Antibody variants against an HTH arsR-type domain-containing protein

The target is an HTH arsR-type domain-containing protein from Bacillus: MKNAFYTNPKELERVAEVVRALAHPVRLQIVRQIIKNNSLNVSELQRYLAIPQPTVSQYLGKLKLHKVVACERKGLEVFYRVDDEKVKQTLKILIG

The starting antibody Fv, numbered sequentially along each chain, is: VH: QVQLVQSGAEVKKPGASVKVSCKGSGYTFTKHLMHWVRQAPGQRLEWIGEITPKFGDTRYNQKFKGRVTLTVDISASTAYMELSSLRSEDTAVYYCARYNIGYPALDIWGQGTLVTVSS VL: DVVMTQSPLSLPVTPGEPASISCRSSQSLLNNGVFNNLNWYLQKPGQSPQLLIYGVSNRFSGVPDRFSGSGSGTDFTLKISRVEAEDVGVYYCMQDLPLPWTFGQGTKVEIK

The predicted pose of the binder on its target:
Amino acid sequence: MKNAFYTNPKELERVAEVVRALAHPVRLQIVRQIIKNNSLNVSELQRYLAIPQPTVSQYLGKLKLHKVVACERKGLEVFYRVDDEKVKQTLKILIG
Amino acid sequence: QVQLVQSGAEVKKPGASVKVSCKGSGYTFTKHLMHWVRQAPGQRLEWIGEITPKFGDTRYNQKFKGRVTLTVDISASTAYMELSSLRSEDTAVYYCARYNIGYPALDIWGQGTLVTVSS
Amino acid sequence: DVVMTQSPLSLPVTPGEPASISCRSSQSLLNNGVFNNLNWYLQKPGQSPQLLIYGVSNRFSGVPDRFSGSGSGTDFTLKISRVEAEDVGVYYCMQDLPLPWTFGQGTKVEIK
Repeated sequence: MKNAFYTNPKELERVAEVVRALAHPVRLQIVRQIIKNNSLNVSELQRYLAIPQPTVSQYLGKLKLHKVVACERKGLEVFYRVDDEKVKQTLKILIG
Repeated sequence: QVQLVQSGAEVKKPGASVKVSCKGSGYTFTKHLMHWVRQAPGQRLEWIGEITPKFGDTRYNQKFKGRVTLTVDISASTAYMELSSLRSEDTAVYYCARYNIGYPALDIWGQGTLVTVSS
Repeated sequence: DVVMTQSPLSLPVTPGEPASISCRSSQSLLNNGVFNNLNWYLQKPGQSPQLLIYGVSNRFSGVPDRFSGSGSGTDFTLKISRVEAEDVGVYYCMQDLPLPWTFGQGTKVEIK
């Protein structure tokens, strides 16, 4: 049919938002650490990144808004994971 | 120049405690984790634990939990490992190593501190 | 604990010849189908360990391109394409996935 280079405008806008959400060194480190460790909560990310929990939560909020990460509540804690295979491969290719 | 400089060799009796220091320089001490690893004569490297200097959070190898305490003095850019109830099998070279989240990996190691426990 | 097994444990080499070191883990180090949690260190005589390779195949800053890493899952290899005198020492693989982090026995590379 059409080759992969013809993408509808809504898909381009979605991809641009994902790239924009990843365009920050700390958010990239957060995403990589989650991928490396299956899932992580805010306390674990604070420990890995040496950044205060409110700041980690703020970065995770931006990543979640653009569906770079997904979350699941387990009791009183929220765990984050990366489900999007294209995000995972992007991290592998760019910083790997 | 990023460096980790450890305190000098120590000789201890069984049952005593030892406290090894590790001073970091050439980088922002609170932006990286510090790990501790030991190497007994003829044995593998053995991970002891980690500390997050900014917050003081620790994780320990279960083999050492209860005998090891990791601490930091942020104002001195120095990490400490204290090992109590020493036994002869604790004779080893003890290393501090910086965990750099950028790789991530243990990228810079101290020179090592020989602790000898003679019974 | 994840057991890391290296072979050979001793590897005498002639300068200019290749060397290959195997590392096997007792469980897969591949996470999310993407990242393998396997690193390589060199401890030169009288020195502390130094990072060579992180994440299986990424050379640390200043590590010559004669060093390369490969593998996935449970089987990993470090290769030195042309051994030089400065390459002597003990090579360790290390996993950083589950706690406690664990190292292989070491492979002593020496000139012969």

All structures and binding effects described here are predicted by computation, and none has been measured.

The first step combines light-chain N31H, N32I and F35M. The original asparagines hydrogen-bond to the target backbone at Lys36 and Ile35, while the phenylalanine covers these residues and their neighbours. With the mutations, the predicted complex is far weaker, and the start remains the current lead. No reliable pose emerges, though lost hydrogen bonds and aromatic packing could both contribute.

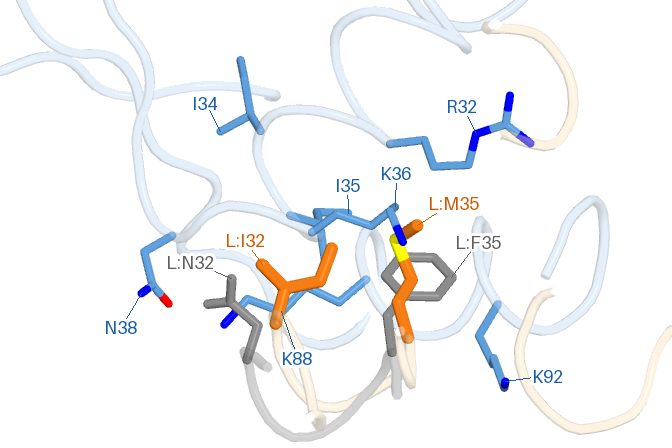
Light-chain N32I and F35M overlaid on the earlier pose near target Ile35, Lys36 and Lys88, with old side chains gray, new ones orange and target residues blue. Dashes in these pictures mark polar contacts in a single prediction; the text goes by what most predictions agree on, which may be fewer bonds.

Next, heavy-chain T30P replaces a residue grazing target Ala50, and light-chain N32D replaces one hydrogen-bonded to target Ile35 and Lys88. The pair reduces predicted binding and is dropped. Its placement is uncertain, and neither mutation can be blamed separately.

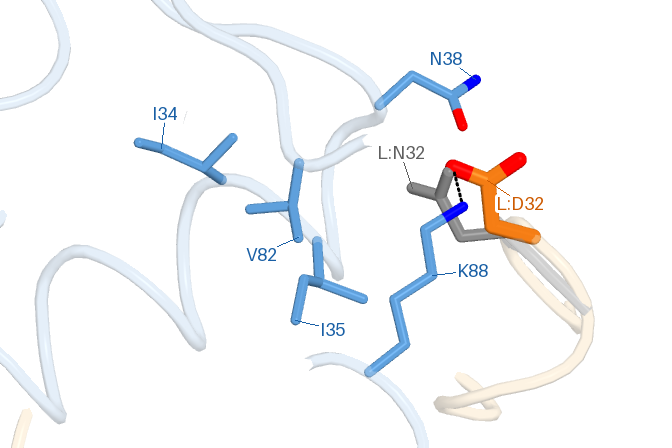
Light-chain N32D near target Ile35, Asn38 and Lys88.

Heavy-chain L33Y and Y99W enlarge two residues resting on target Tyr48, the leucine also meeting Arg47. Adding them should make binding far weaker, so the lead stands. The model cannot settle on a pose, perhaps because the larger rings crowd this patch.

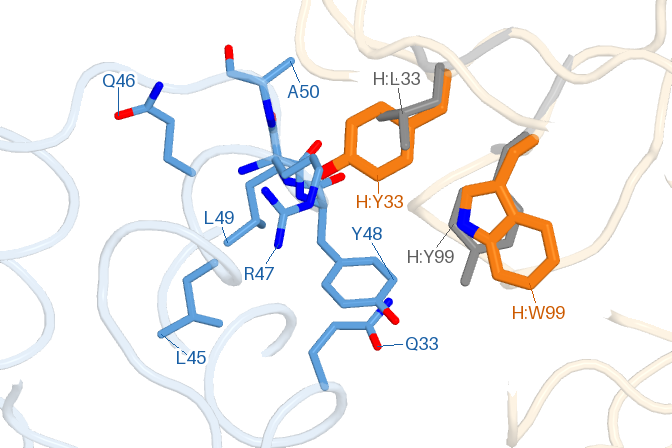
Heavy-chain L33Y and Y99W overlaid on the earlier pose near target Arg47 and Tyr48.

Heavy-chain P104G accompanies light-chain N31T and F35Y, replacing three residues that all lie against target Lys36. Predicted binding is judged better, and this variant becomes the current lead. The threonine hydrogen-bonds to the target backbone at both Ile35 and Lys36, and the tyrosine does so at Gly96. The glycine only grazes Lys36, and heavy-chain Ile101 loses its backbone bond to target Arg32. The added hydrogen bonds may outweigh these losses, although no mutation is isolated.

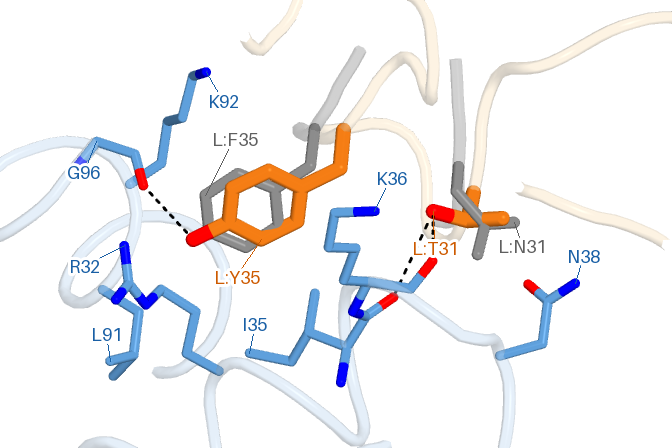
Light-chain F35Y and N31T near target Ile35, Lys36 and Gly96.

Light-chain D96Y removes an aspartate that forms a salt bridge with target Lys36. When it is introduced, the modelled complex is far weaker, and the aspartate stays. No dependable pose results, plausibly because a bulky, neutral ring cannot balance the lysine's charge.

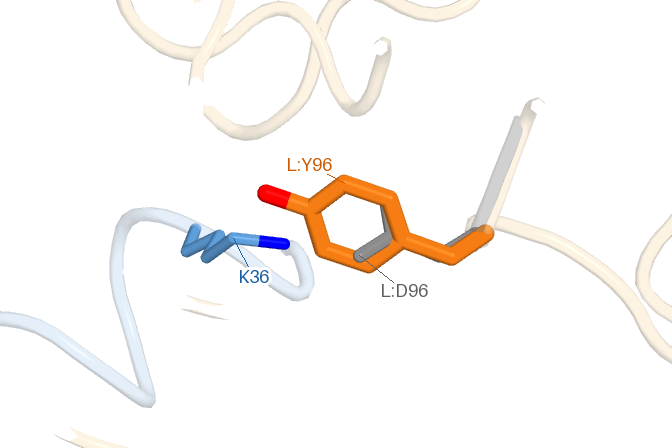
Light-chain D96Y overlaid on the earlier pose beside target Lys36.

Heavy-chain L33M, R59E and I101L follow. The leucine touches target Arg47 and Tyr48, the arginine lies near the like-charged Arg47, and the isoleucine meets target Gln29, Gln33 and Tyr48. Together the mutations greatly reduce predicted binding and are discarded. The pose is unresolved, and any benefit of charge reversal may be masked by poorer hydrophobic fit.

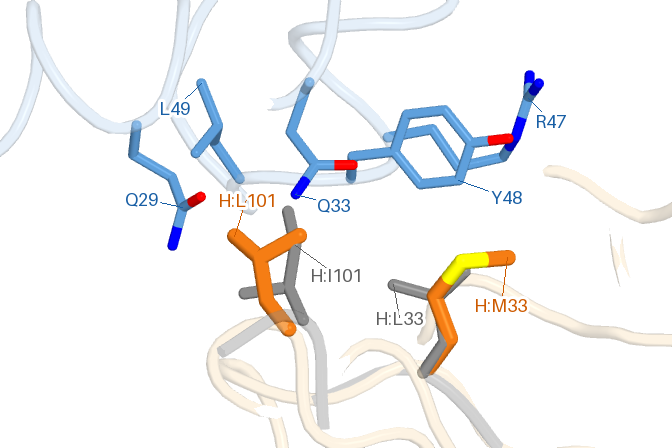
Heavy-chain I101L and L33M overlaid on the earlier pose near target Gln33, Arg47 and Tyr48.

Light-chain N32G removes a side chain contacting target Ile35 and Lys88. Binding should be about the same, and the lead keeps its asparagine. The glycine backbone hydrogen-bonds to target Asn38, which may compensate for the lost contacts.

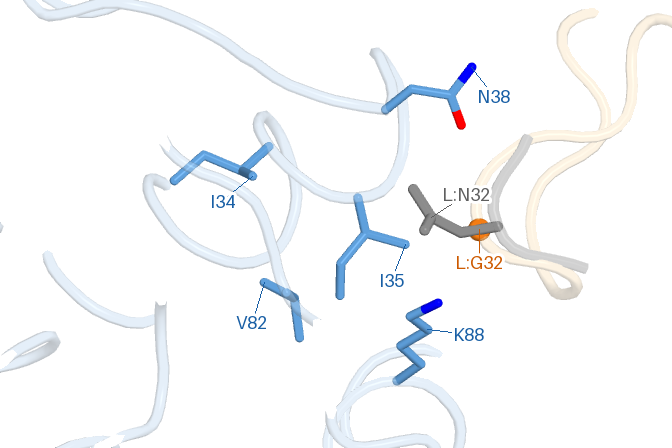
Light-chain N32G near target Ile35, Asn38 and Lys88.

Light-chain N32D, now alone, places a charge at that same contact with target Ile35 and Lys88. Predicted binding is judged far worse, and the mutation is dropped. There is no reliable structure to inspect, but since glycine is tolerated, the charge itself is suspect. A carboxylate cannot donate a hydrogen bond to a backbone carbonyl and may be repelled by it, despite the nearby lysine.

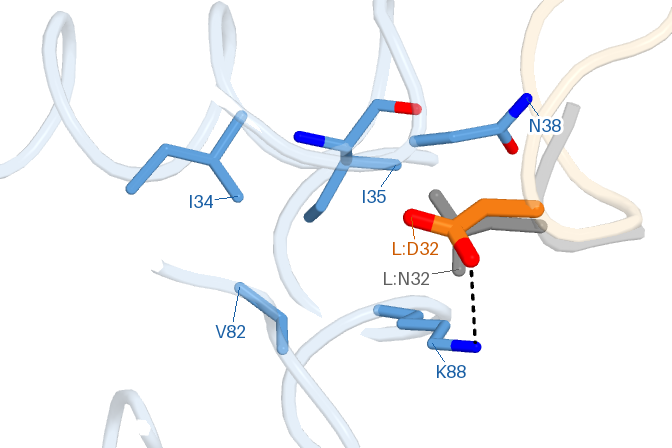
Light-chain N32D near target Ile34, Ile35 and Lys88.

Light-chain T31Q and N32Y enlarge the residues bonded to the target backbone at Ile35 and Lys36. With both introduced, the computed complex is far weaker, leaving the lead unchanged. The variant has no clear placement, possibly because longer side chains hold the loop away from the target.

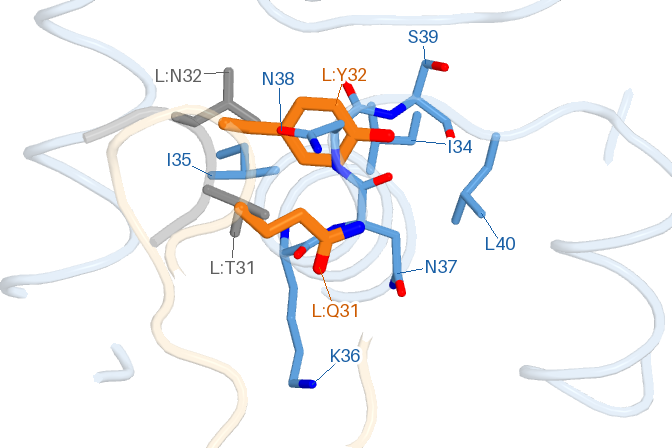
Light-chain N32Y and T31Q overlaid on the earlier pose near target Ile35, Lys36 and Asn38.

Light-chain Y35F and N37D alter residues hydrogen-bonded to target Gly96 and Lys36, respectively. Their effect is to reduce predicted binding sharply, and neither is kept. No trustworthy pose explains this. Phenylalanine is accommodated in the starting design, which casts some suspicion on the aspartate without isolating it.

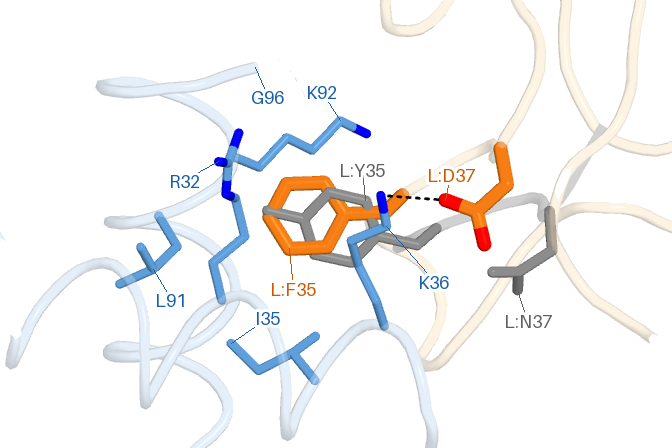
Light-chain Y35F and N37D near target Lys36 and Gly96.

Heavy-chain E50R and I101R replace a glutamate salt-bridged to target Arg47 and an isoleucine lying against target Gln29, Gln33 and Tyr48. Adding them should weaken binding greatly, so both are rejected. The geometry is uncertain, but repulsion from Arg47 and a charge at a packing position are plausible costs.

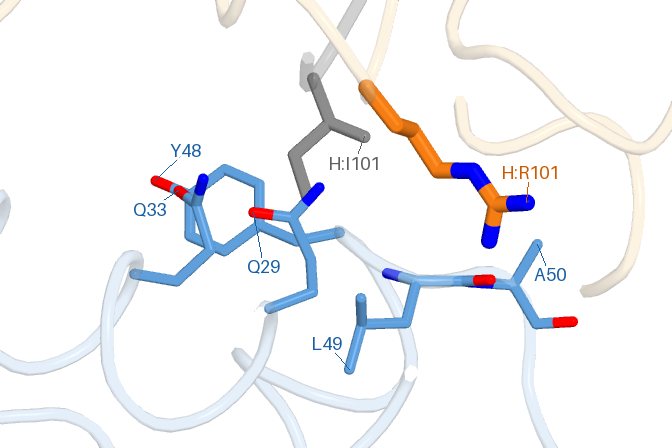
Heavy-chain I101R overlaid on the earlier pose near target Gln29, Gln33 and Tyr48.

Heavy-chain T52L and K54R change residues touching target Arg47 and Ala50, respectively. Predicted binding is judged better, making this the current lead. The leucine spans target Gln46, Arg47 and Ala50, while the arginine keeps the bond to the Ala50 backbone and rests on target Pro52. Heavy-chain Phe55 shifts from Ala50 to Pro52, and heavy-chain Asp57 gains a salt bridge with Arg47. Broader packing and the new charge pair may both help.

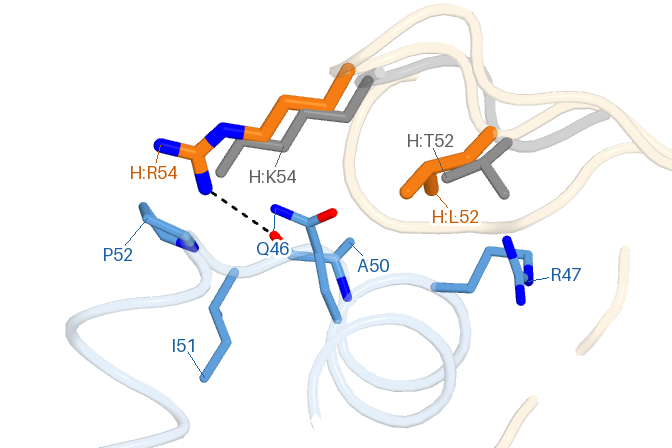
Heavy-chain K54R and T52L near target Arg47, Ala50 and Pro52.

Light-chain T31L replaces the threonine bonded to the backbone of target Ile35 and Lys36. When it is introduced, the predicted complex is far weaker, and threonine is retained. No firm pose is found; leucine is larger and lacks a hydroxyl, so it probably suits this polar contact poorly.

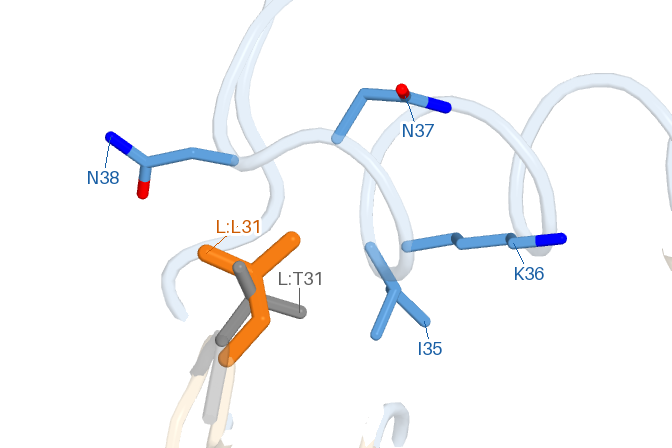
Light-chain T31L near target Ile35, Lys36 and Asn38.

Heavy-chain L52D changes the leucine on target Gln46, Arg47 and Ala50, while light-chain T31S trims the threonine on target Lys36. The pair strongly reduces computed binding and is set aside. Its contacts cannot be assigned. Serine keeps a hydroxyl, so the aspartate may be the larger cost, though the missing methyl could also matter.

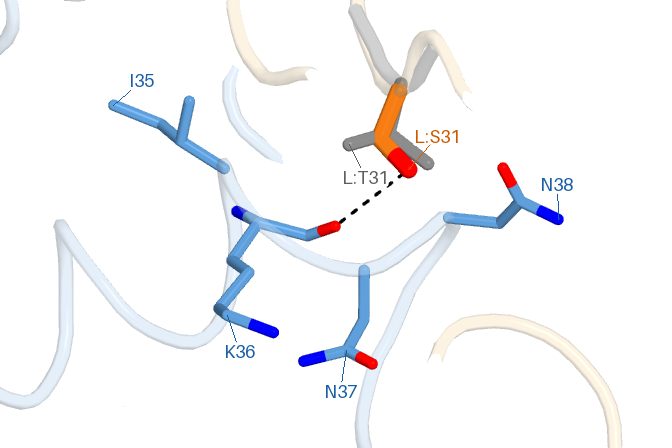
Light-chain T31S near target Ile35, Lys36 and Asn38.

Heavy-chain Y99T and G102E replace a ring lying on target Tyr48 and a glycine whose backbone bonds to target Arg32. They should make binding weaker, and the lead stands. The glutamate preserves the backbone bond but forms no salt bridge, the threonine makes no lasting contact, and heavy-chain Ile101 leaves target Gln33. Lost packing is the likely cause.

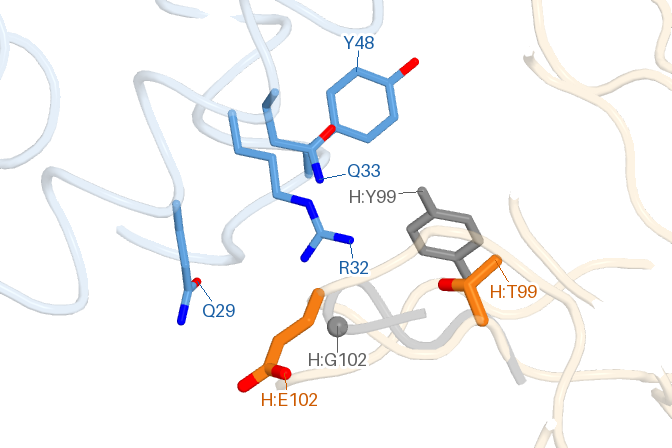
Heavy-chain G102E and Y99T near target Arg32, Gln33 and Tyr48.

Heavy-chain G104P restores proline where glycine has no persistent target contact. Predicted binding is judged better, and the variant becomes the current lead. Proline rests against target Lys36, to which light-chain Asp96 gains a backbone hydrogen bond, although light-chain Tyr35 leaves target Ile35. Proline may both pack and stiffen the loop, suggesting that the earlier gain with P104G comes from the accompanying light-chain mutations.

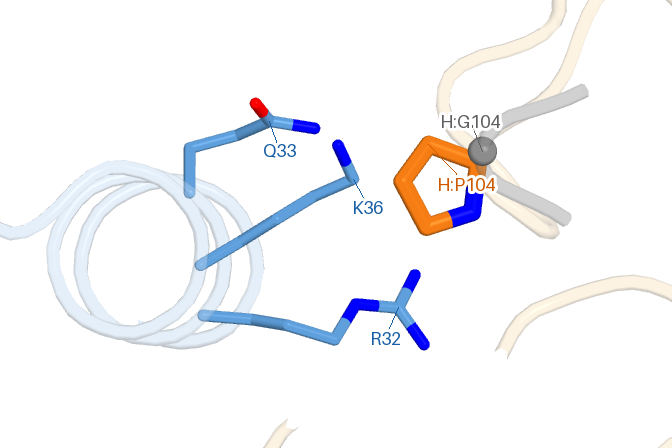
Heavy-chain G104P near target Arg32, Gln33 and Lys36.

Heavy-chain L52Q and R59K alter two neighbours of target Arg47; the outgoing arginine also forms a salt bridge with target Glu44. With both introduced, the modelled complex is tighter, and they are carried forward. The glutamine hydrogen-bonds to the Arg47 backbone, and the lysine touches Arg47 without bridging to Glu44. Arg47 also gains a salt bridge with heavy-chain Glu50 and a bond to the backbone of heavy-chain Asp57. This fuller polar network probably accounts for the gain.

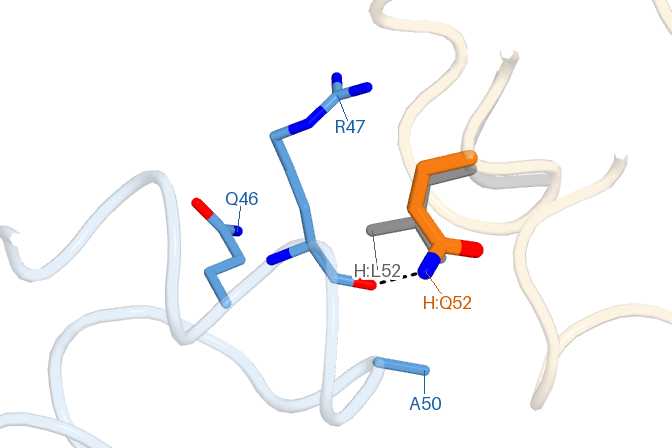
Heavy-chain L52Q near target Gln46, Arg47 and Ala50.

Heavy-chain E50D shortens the acid paired with target Arg47, and light-chain N37F replaces an asparagine bonded to the backbone and side chain of target Lys36. The variant reduces predicted binding and is not kept. The aspartate preserves the salt bridge, whereas the phenylalanine merely lies against Lys36. Among other shifts, light-chain Thr31 and heavy-chain Tyr99 lose bonds to target Ile35 and Gln33, respectively. Lost hydrogen bonding is a plausible cause, though neither mutation is tested alone.

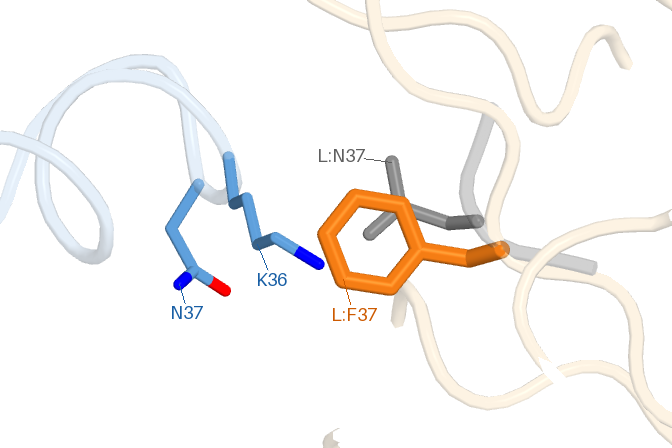
Light-chain N37F near target Lys36 and Asn37.

The best design in the series, predicted to bind far better than the start, carries heavy-chain T52Q, K54R and R59K with light-chain N31T and F35Y: VH: QVQLVQSGAEVKKPGASVKVSCKGSGYTFTKHLMHWVRQAPGQRLEWIGEIQPRFGDTKYNQKFKGRVTLTVDISASTAYMELSSLRSEDTAVYYCARYNIGYPALDIWGQGTLVTVSS VL: DVVMTQSPLSLPVTPGEPASISCRSSQSLLTNGVYNNLNWYLQKPGQSPQLLIYGVSNRFSGVPDRFSGSGSGTDFTLKISRVEAEDVGVYYCMQDLPLPWTFGQGTKVEIK

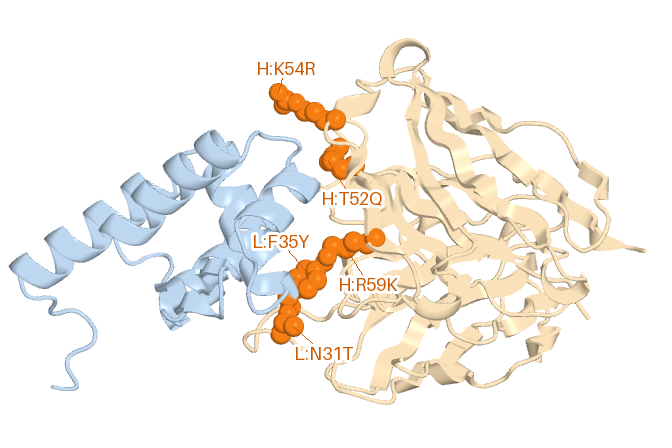
The whole final complex, with the target pale blue, the binder pale orange and side chains differing from the start as orange spheres.

The predictions favor a binder that surrounds two basic target residues, Lys36 and Arg47. At Lys36, they favor an acid at light-chain 96, an asparagine at light-chain 37 and a proline at heavy-chain 104, with an aromatic ring retained at light-chain 35. The adjacent target backbone appears to suit the compact hydroxyl side chain of light-chain Thr31, with asparagine or glycine at light-chain 32.

Around target Arg47, the favored arrangement combines the acids of heavy-chain Glu50 and Asp57 with a neutral hydrogen-bond donor at heavy-chain 52 and lysine at heavy-chain 59. Heavy-chain Arg54 and Phe55 cover the neighbouring target loop. Heavy-chain Leu33, Tyr99 and Ile101 supply hydrophobic packing against target Tyr48, and the backbone of heavy-chain 101 to 103 holds target Arg32.

Single mutations argue most clearly against leucine at light-chain 31, aspartate at light-chain 32 and tyrosine in place of light-chain Asp96. With less certainty, because the mutations come in combination, the predictions also disfavor reshaping the side chains around target Tyr48, placing positive charge at heavy-chain 50 or 101, and placing an acid at heavy-chain 52.